The target was a DUF952 domain-containing protein from Chitinophagaceae, possibly represented here by a single domain. Its site centred on an exposed strand and the loop and helix preceding it.

Target sequence: MIYHVLKKADWENALQQGVYKPASLSTEGFIHASKATQVAGVLQRYFKNEKDLLLLHINEHALLEPFTYEFSESVNDEFPHIFGPMNLDAVINVEPI

The binder was an antibody Fv, with a heavy chain (HC) and a light chain (LC).

Starting design: VH: QVQLVQSGAEVKKPGSSVKVSCKASGGILDYPLFSWVRQAPGQGLEWMGWILLSEGRTNYAQKFQGRVIITADESSNTAYMELNSLKSEDTAVYYCAKQSILENEKTGSYSNAGFGIWGQGTMVTVSS VL: DIVLTQTPLSLPVSLGDQASISCRSSQSLLYKKRNPFLHWYLQKPGQSPKLLIYKVSDRLSGVPDRFSGSGSGTDFTLKISRVEAEDLGVYFCSQLLQRNRTTFGAGTKLELK

This is the structural model for those sequences.
């Protein structure tokens, strides 16, 4: 199980389009994801004082694109990255946060 | 550990069809993405397509679109590959292979990896 | 489709030699500074292929450390520091692409002189 924090509006757009293609795909080549233990740190570093956030629960074994963990020197930890558009049927739960 | 056991060798006439089975057994199937790969005598490996057993979803190599049908029976952990309109150049060993999710022992990270588990291969001979 | 070009197609060696096998991709699937999903297999006569190295440089458990993989962008190399008889056979590179599609190189036969 891996996780992804996004704005509610971005998720609503993904549902309308039938696939999730965040800007990081074009700018960085992958979708940022997290282990369960990393979510709190992600919220603190990148989403502090943000509202209308959702947490996606992603079954990495149902992804149609390849994934791997990559080291982040700025955080000194490894994070899961998804290398392509995410199929929505890999998302098994959507949690308001 | 998981083992892939394929059906036996077949001899076929041109214009006919073949259906090869691949059964997974002997372990927990943690990533149910299975590919079919063939190898003509003395030649290289050729990816034909995959199936995701849990959803029955498939993806085929362009060369085989319209001729190959990959199916599965999730209850028996068995994948099937059917190749239609056989020609002599379809004479090959047909492998099933499971794509692995592997941990890097140095870093502890996980990733999609190559084919870590292969069936024994099924020889299909197409001759008049 | 992405084409993987292996060189050489045949590599004659003596036991104890260092061997080097090249795999070149027609385009990069992944962005710079990341390990691409490029893998190496060994197929011995009469056997199924066996995975040796995944993600360019990660050895599968049980693969001797005389095998090393390297490369980036479009250019990748498998090296064997001291060839042993059990290393003889055909080496294939492969690349995992979008939608988990796969391509294989044509193979490099490592054989005795």
């Amino acid at each position: 199980m891996i996780y992804h924090v996004l704005k509610k509006a971005d998720w609503e757009n993904a549902l309308q389009q039938g696939v999730y293609k965040p800007a990081s795909l074009s700018t960085e080549g992958f979708i940022h994801a997290s282990k369960a233990t990393q979510v709190a740190g992600v919220l603190q570093r990148y989403f502090k004082n943000e509202k209308d956030l959702l947490l996606l629960h992603i079954n990495e074994h149902a992804l149609l694109e390849p994934f791997t963990y990559e080291f982040s020197e700025s955080v000194n930890d490894e994070f899961p990255h998804i290398f392509g558009p995410m199929n929505l049927d890999a998302v098994i739960n959507v949690e308001p946060i | 550990q998981v083992q892939l056991v394929q059906s036996g060798a077949e001899v076929k006439k041109p214009g006919s069809s073949v259906k090869v089975s691949c059964k997974a057994s002997g372990g927990i199937l943690d990533y149910p993405l299975f590919s079919w790969v063939r190898q003509a005598p003395g030649q290289g490996l050729e990816w034909m397509g995959w199936i995701l057993l849990s959803e029955g979803r498939t993806n085929y190599a362009q060369k085989f679109q319209g001729r190959v049908i990959i199916t599965a029976d999730e209850s028996s952990n068995t994948a099937y590959m059917e190749l239609n309109s056989l020609k002599s150049e379809d004479t090959a060993v047909y492998y099933c292979a499971k794509q692995s999710i592997l941990e890097n022992e140095k870093t502890g990270s996980y990733s999609n990896a190559g084919f870590g588990i292969w069936g024994q291969g099924t020889m299909v001979t197409v001759s008049s | 489709d992405i084409v993987l070009t292996q060189t050489p197609l045949s590599l004659p060696v003596s036991l104890g030699d260092q061997a080097s096998i090249s795999c070149r991709s027609s385009q990069s699937l992944l962005y710079k500074k990341r390990n691409p999903f490029l893998h190496w297999y060994l197929q011995k006569p009469g056997q199924s292929p066996k995975l040796l190295i995944y993600k360019v440089s990660d050895r599968l458990s049980g693969v001797p450390d005389r095998f090393s993989g390297s490369g980036s962008g479009t250019d990748f190399t498998l090296k064997i520091s001291r060839v042993e008889a059990e290393d003889l056979g055909v080496y294939f590179c492969s690349q995992l692409l979008q939608r988990n599609r796969t391509t294989f190189g044509a193979g490099t036969k490592l054989e005795l002189k």

Binder residues carry an HC or LC label, and unlabelled residues belong to the target. Numbering runs sequentially along each chain. The starting Fv covered His61 and the stretch from Leu64 to Glu70, and reached nearby residues including Glu78, Phe83 and Asp89. Each mutant was compared with the parent, the best design up to that point. Every structure and binding outcome described here was computed, not measured.

## Mutant 1: HC 57 and LC 37

HC Arg57 to Lys was paired with LC Phe37 to Tyr. The arginine had rested on Leu64 and formed a salt bridge with Asp89, while the phenylalanine sat against Pro66, Phe67, Thr68 and Phe83.

The mutant was a poorer predicted binder, with no reliable placement on the target. Even conservative changes can be costly: lysine lacks arginine's flat guanidinium group, and tyrosine may have pushed a hydroxyl into a largely nonpolar patch.

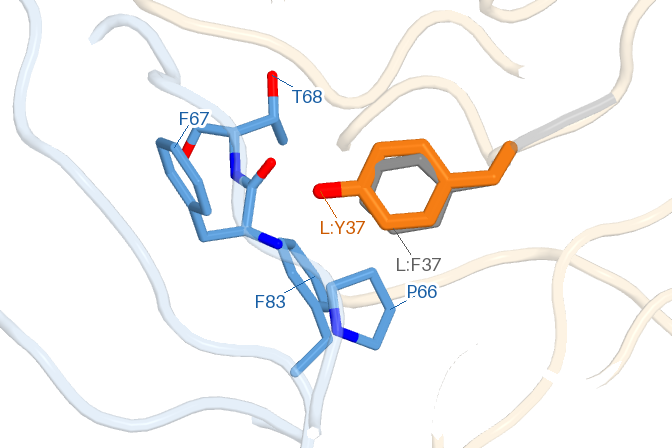
LC Phe37 to Tyr, overlaid on the parent's pose near Pro66, Phe67, Thr68 and Phe83, with the old side chain gray, the new one orange and target residues blue. In every panel, a dashed line is a polar contact in that particular model; some don't hold up in repeat predictions, and the text doesn't count them.

## Mutant 2: HC 110 and LC 37

Next came HC Tyr110 to Leu and LC Phe37 to Leu. The tyrosine, in CDR-H3, had lain against Phe67 and Tyr69 and shared a backbone hydrogen bond with Tyr69. LC Phe37 occupied the patch between Pro66 and Phe83.

This pair was predicted to be deleterious, and the binding mode became uncertain. Leucine preserved hydrophobicity but perhaps lacked the reach of either ring.

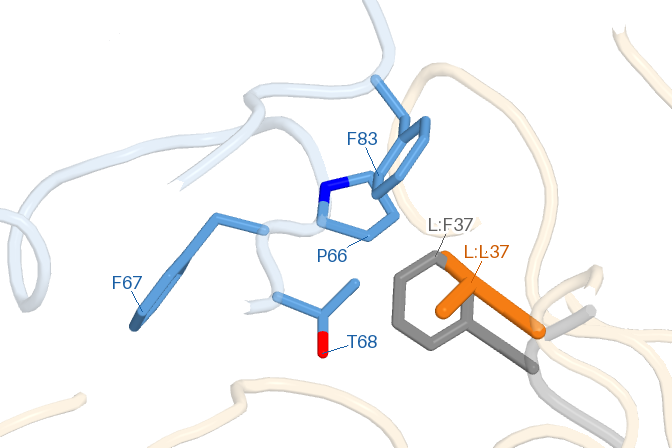
LC Phe37 to Leu beside Pro66, Phe67, Thr68 and Phe83.

## Mutant 3: HC 110 and LC 33

HC Tyr110 to Arg altered the same neighbour of Phe67 and Tyr69. It came with LC Lys33 to Leu, at a CDR-L1 position lacking any consistent target contact.

The result was a better predicted binder and became the parent. HC Arg110 retained the tyrosine's contacts and added a salt bridge to Glu60, while LC Leu33 met Glu70 and Phe83. Elsewhere, HC Trp50 reached Leu64 and HC Ser111 hydrogen-bonded to Thr68. Arginine probably fitted because its long stem could lie along aromatic rings while its tip reached an acid, although the leucine may have contributed too.

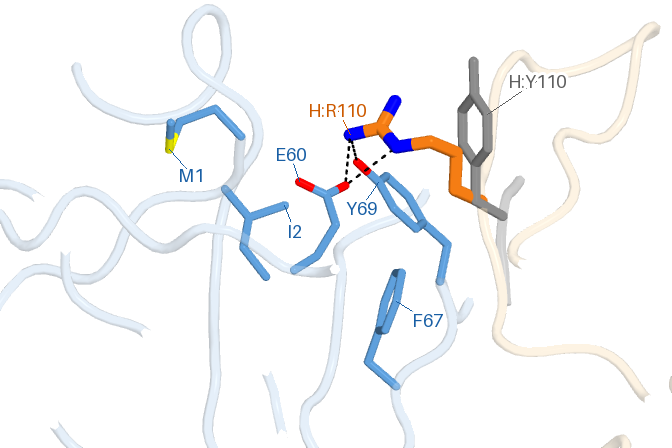
HC Tyr110 to Arg with Glu60, Phe67 and Tyr69.

## Mutant 4: HC 111 and LC 33

HC Ser111 to Asn changed a residue that touched and hydrogen-bonded to Thr68. LC Leu33 to Gly removed the side chain next to Glu70 and Phe83.

Together they were predicted to be deleterious. HC Asn111 kept the Thr68 interactions and bonded to the Tyr69 backbone, but LC Gly33 made no lasting contact. HC Arg110 lost its Phe67 contact and its backbone bond to Tyr69. Those losses apparently outweighed the gains, which included a salt bridge from LC Arg34 to Glu70.

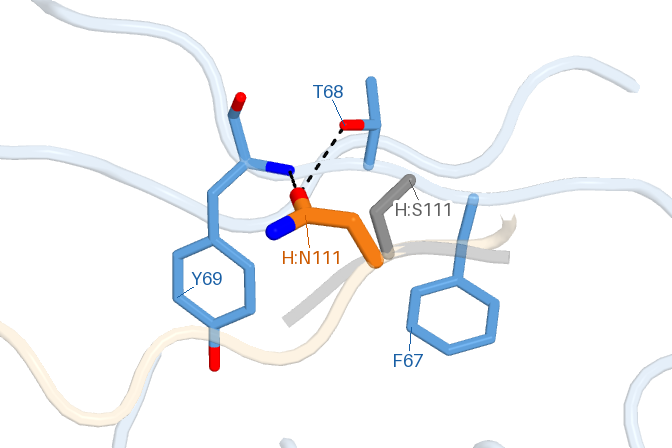
HC Ser111 to Asn alongside Phe67, Thr68 and Tyr69.

## Mutant 5: HC 109 and LC 33, 34 and 96

HC Ser109 to Asp was combined with LC Leu33 to Glu, LC Arg34 to Tyr and LC Leu96 to Tyr. The serine had touched Tyr69 and hydrogen-bonded to Glu78. LC Leu33 contacted Glu70 and Phe83, LC Arg34 grazed Glu70, and LC Leu96 touched Pro66.

A far poorer predicted binder emerged, without a trustworthy pose. Charge repulsion was a plausible cause, since the new acids replaced neighbours of Glu78 and Glu70.

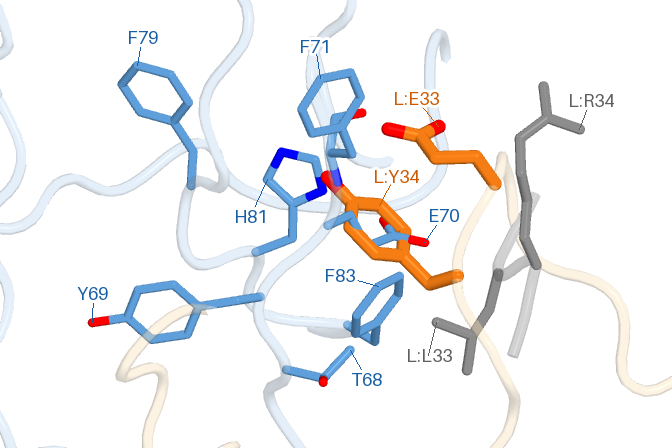
LC Arg34 to Tyr and LC Leu33 to Glu, overlaid on the parent's pose near Glu70, Phe71 and Phe83.

## Mutant 6: HC 109 and LC 31

HC Ser109 to His revisited the position beside Tyr69 and Glu78. Its partner, LC Tyr31 to Pro, replaced a ring that had touched Gly29.

The combination was predicted to be beneficial and was carried forward. HC His109 hydrogen-bonded to Lys35 and Glu78 and lay against Tyr69 and Glu78. LC Pro31 settled on Thr68 and Phe83, and HC Leu52 reached Leu64, although the HC Arg110 backbone bond to Tyr69 and the HC Ser111 bond to Thr68 disappeared. Histidine can both donate and accept hydrogen bonds, which probably suited a spot between opposite charges. Proline may have steadied CDR-L1.

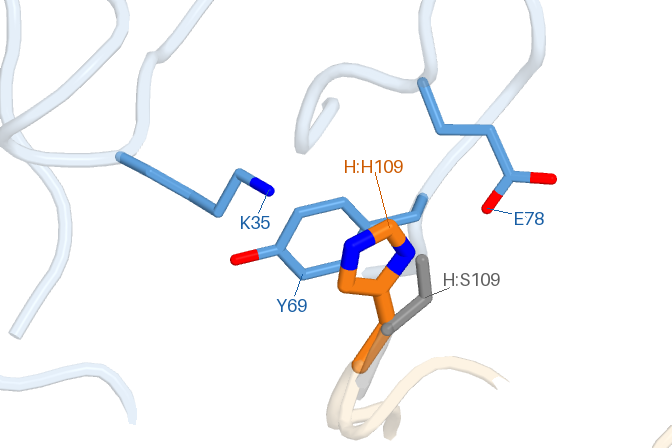
HC Ser109 to His among Lys35, Tyr69 and Glu78.

## Mutant 7: HC 101 and LC 99

This mutant carried HC Ile101 to His and LC Arg99 to Lys. The isoleucine had nestled against His61 and Phe67, and the arginine touched Glu65 and formed a backbone hydrogen bond with it.

It was a poorer predicted binder. HC His101 kept both neighbours and added a hydrogen bond to His61, but LC Lys99 retained only the backbone bond, and HC Arg110 lost its salt bridge to Glu60. The extra hydrogen bond may not have repaid those losses and the burial of a polar ring.

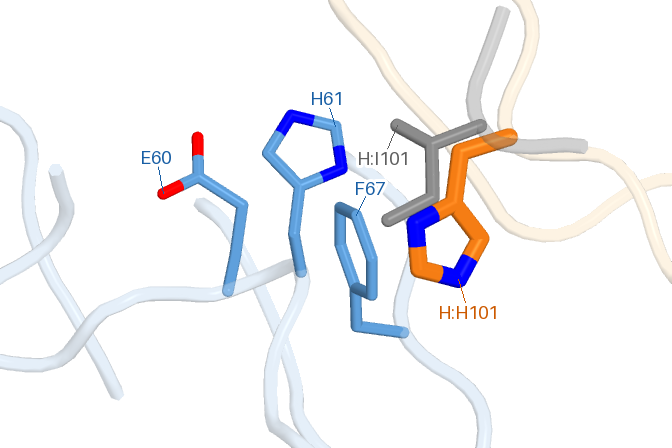
HC Ile101 to His near Glu60, His61 and Phe67.

## Mutant 8: HC 101 and LC 98

HC Ile101 to Ala shortened the side chain against His61 and Phe67. LC Gln98 to Met replaced a CDR-L3 residue that only brushed Glu65, Pro66, Phe83 and Gly84.

These mutations were predicted to be strongly deleterious, and no dependable complex was obtained. Alanine may have left a gap against Phe67, though an effect of the methionine could not be excluded.

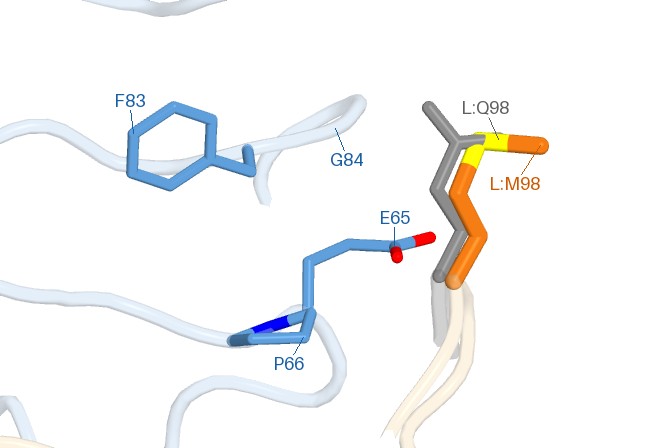
LC Gln98 to Met beside Glu65, Pro66, Phe83 and Gly84.

## Mutant 9: HC 55 and 112 and LC 98 and 100

The mutations were HC Glu55 to Tyr, HC Asn112 to Trp, LC Gln98 to Lys and LC Asn100 to Val. HC Glu55 had sat near the like-charged Asp89. HC Asn112 touched Pro66 and Phe67, bonding to the Phe67 backbone through both its side chain and its own backbone. LC Gln98 skimmed the surface around Pro66, and LC Asn100 bonded to the Leu64 backbone.

The mutant was a much poorer predicted binder whose position was unresolved. Any relief of repulsion was probably overwhelmed by replacing small backbone-binding amides with hydrophobic groups.

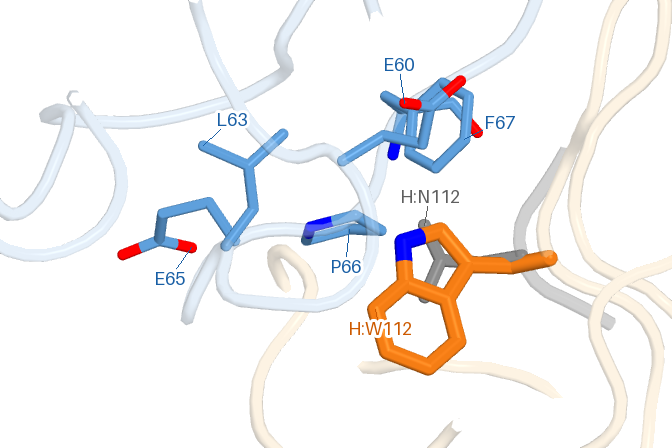
HC Asn112 to Trp, overlaid on the parent's pose near Leu63, Pro66 and Phe67.

## Mutant 10: HC 104 and 112 and LC 31 and 98

HC Asn104 to Ser and HC Asn112 to Tyr accompanied LC Pro31 to Tyr and LC Gln98 to Arg. HC Asn104 had no stable target contact, whereas HC Asn112 held the Phe67 backbone. LC Pro31 rested on Thr68 and Phe83, and LC Gln98 lightly touched Glu65 and its surroundings.

The set was predicted to be deleterious. HC Tyr112 bonded to the backbones of Glu60 and Leu63, and LC Arg98 formed a salt bridge with Glu65. However, the side-chain bond to Phe67 vanished, HC His109 let go of Lys35, and neither LC Tyr31 nor HC Ser104 engaged the target. The new contacts seemingly did not replace the old fit.

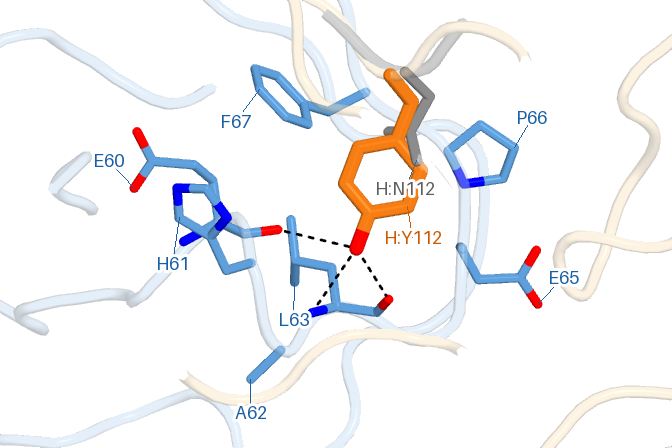
HC Asn112 to Tyr with Glu60, Leu63, Pro66 and Phe67.

## Mutant 11: HC 31, 57 and 111 and LC 100

Here HC Tyr31 to Phe, HC Arg57 to Lys and HC Ser111 to Tyr joined LC Asn100 to Ser. HC Tyr31 had grazed His61, HC Arg57 engaged Leu64 and Asp89, HC Ser111 touched Thr68, and LC Asn100 bonded to the Leu64 backbone.

This was a far poorer predicted binder, yet most interactions survived and HC Phe31 sat more closely against His61. HC Lys57 kept the salt bridge but lost Leu64, which HC Leu33 now touched. The contacts did not explain so large a decline.

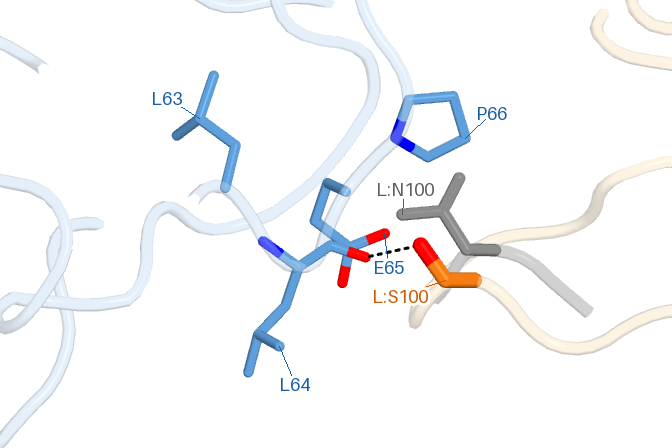
LC Asn100 to Ser near Leu63, Leu64, Glu65 and Pro66.

## Mutant 12: HC 30 and LC 96

HC Asp30 to Leu changed a marginal neighbour of His61, and LC Leu96 to Phe enlarged a side chain touching Pro66.

The predicted effect was strongly deleterious. Both new residues kept their predecessors' contacts, while HC Leu52 gained Ala62 and HC His109 lost its bond to Lys35. These modest shifts left the result largely unexplained, although an aromatic ring at LC 96 had also appeared in the strongly deleterious mutant 5 and may have crowded the loop.

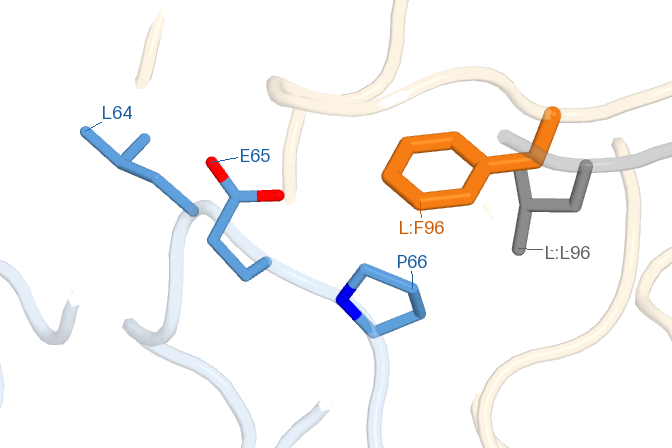
LC Leu96 to Phe beside Leu64, Glu65 and Pro66.

## Mutant 13: HC 30, 52 and 111 and LC 34

HC Asp30 to Gly, HC Leu52 to Glu and HC Ser111 to Ala were introduced with LC Arg34 to Ser. In that order, the old residues had brushed His61 and contacted Leu64, Thr68 and Phe71.

This mutant was a better predicted binder and replaced the parent. LC Ser34 lay against Glu70, hydrogen-bonding through both backbone and side chain. HC Glu52 and HC Ala111 preserved the Leu64 and Thr68 contacts, while HC Gly30 stood clear and LC Leu96 lost Pro66. A short polar residue may have let CDR-L1 approach Glu70 more closely, but no single mutation could be credited.

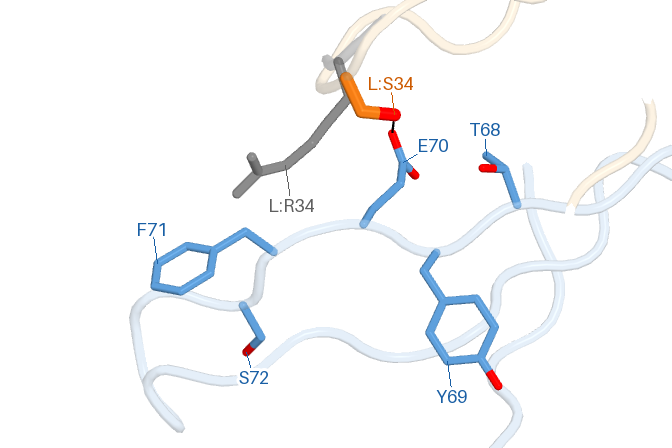
LC Arg34 to Ser along the target stretch from Thr68 to Ser72, including Glu70.

## Mutant 14: LC 31 and 33

LC Pro31 to Ile was tested with LC Leu33 to Asn. The proline now touched Thr68, Glu70 and Phe83, whereas the leucine only skimmed Glu70.

Predictions made this pair strongly deleterious and gave no convincing pose. Isoleucine lacks the ring that restrains proline's backbone, so the shape of CDR-L1 may have been disturbed.

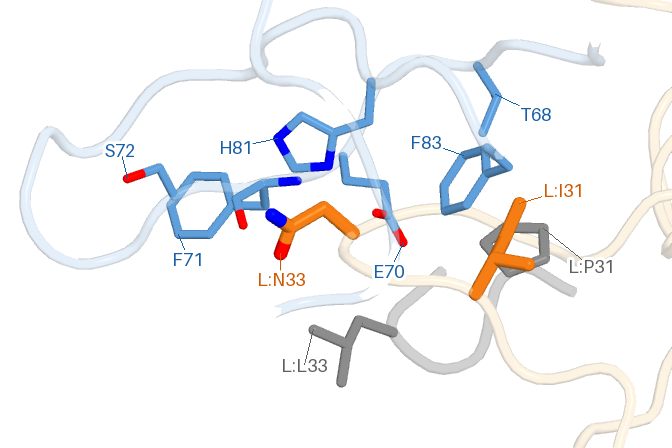
LC Pro31 to Ile and LC Leu33 to Asn, overlaid on the parent's pose near Thr68, Glu70 and Phe83.

## Mutant 15: HC 112 and LC 37

HC Asn112 to Val replaced the amide bonded to the Phe67 backbone. LC Phe37 to Leu replaced the ring against Pro66, Phe67, Thr68 and Phe83.

The outcome was a much poorer predicted binder that could not be placed reliably. Valine's side chain cannot hydrogen-bond, and leucine probably filled the central patch less fully.

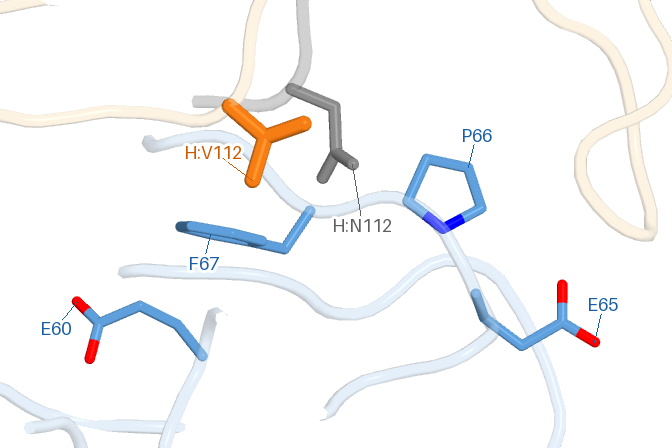
HC Asn112 to Val, overlaid on the parent's pose near Glu65, Pro66 and Phe67.

## What the predictions favored

The best design was mutant 13, which accumulated the mutations of mutants 3, 6 and 13. It was a far better predicted binder than the starting Fv, with a confidently modelled interface.

Final design: VH: QVQLVQSGAEVKKPGSSVKVSCKASGGILGYPLFSWVRQAPGQGLEWMGWIELSEGRTNYAQKFQGRVIITADESSNTAYMELNSLKSEDTAVYYCAKQSILENEKTGHRANAGFGIWGQGTMVTVSS VL: DIVLTQTPLSLPVSLGDQASISCRSSQSLLPKLSNPFLHWYLQKPGQSPKLLIYKVSDRLSGVPDRFSGSGSGTDFTLKISRVEAEDLGVYFCSQLLQRNRTTFGAGTKLELK

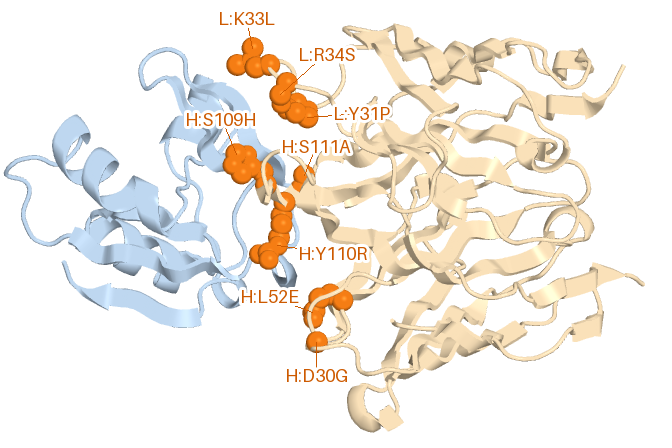
The final complex, with the target pale blue, the binder pale orange and side chains differing from the start shown as orange spheres.

Because mutations always came in groups, preferences at single positions remained inferences. At the centre, the predictions favored phenylalanine at LC 37 and compact proline at LC 31 against Thr68 and Phe83, with hydrophobic isoleucine at HC 101 against His61 and Phe67. Asparagines at HC 112 and LC 100 suited the exposed backbone of Phe67 and Leu64.

Around this core, the favored design met the target's acids with positive or hydrogen-bonding side chains: HC Arg110 for Glu60, HC Arg57 for Asp89, HC His109 for Glu78 and LC Ser34 for Glu70. Leucine at LC 33 and a small residue at HC 111 were also preferred. The predictions argued against new acids beside Glu70 or Glu78, aromatic rings at LC 96, HC 111 or HC 112, and even conservative replacement of LC Phe37 or HC Arg57.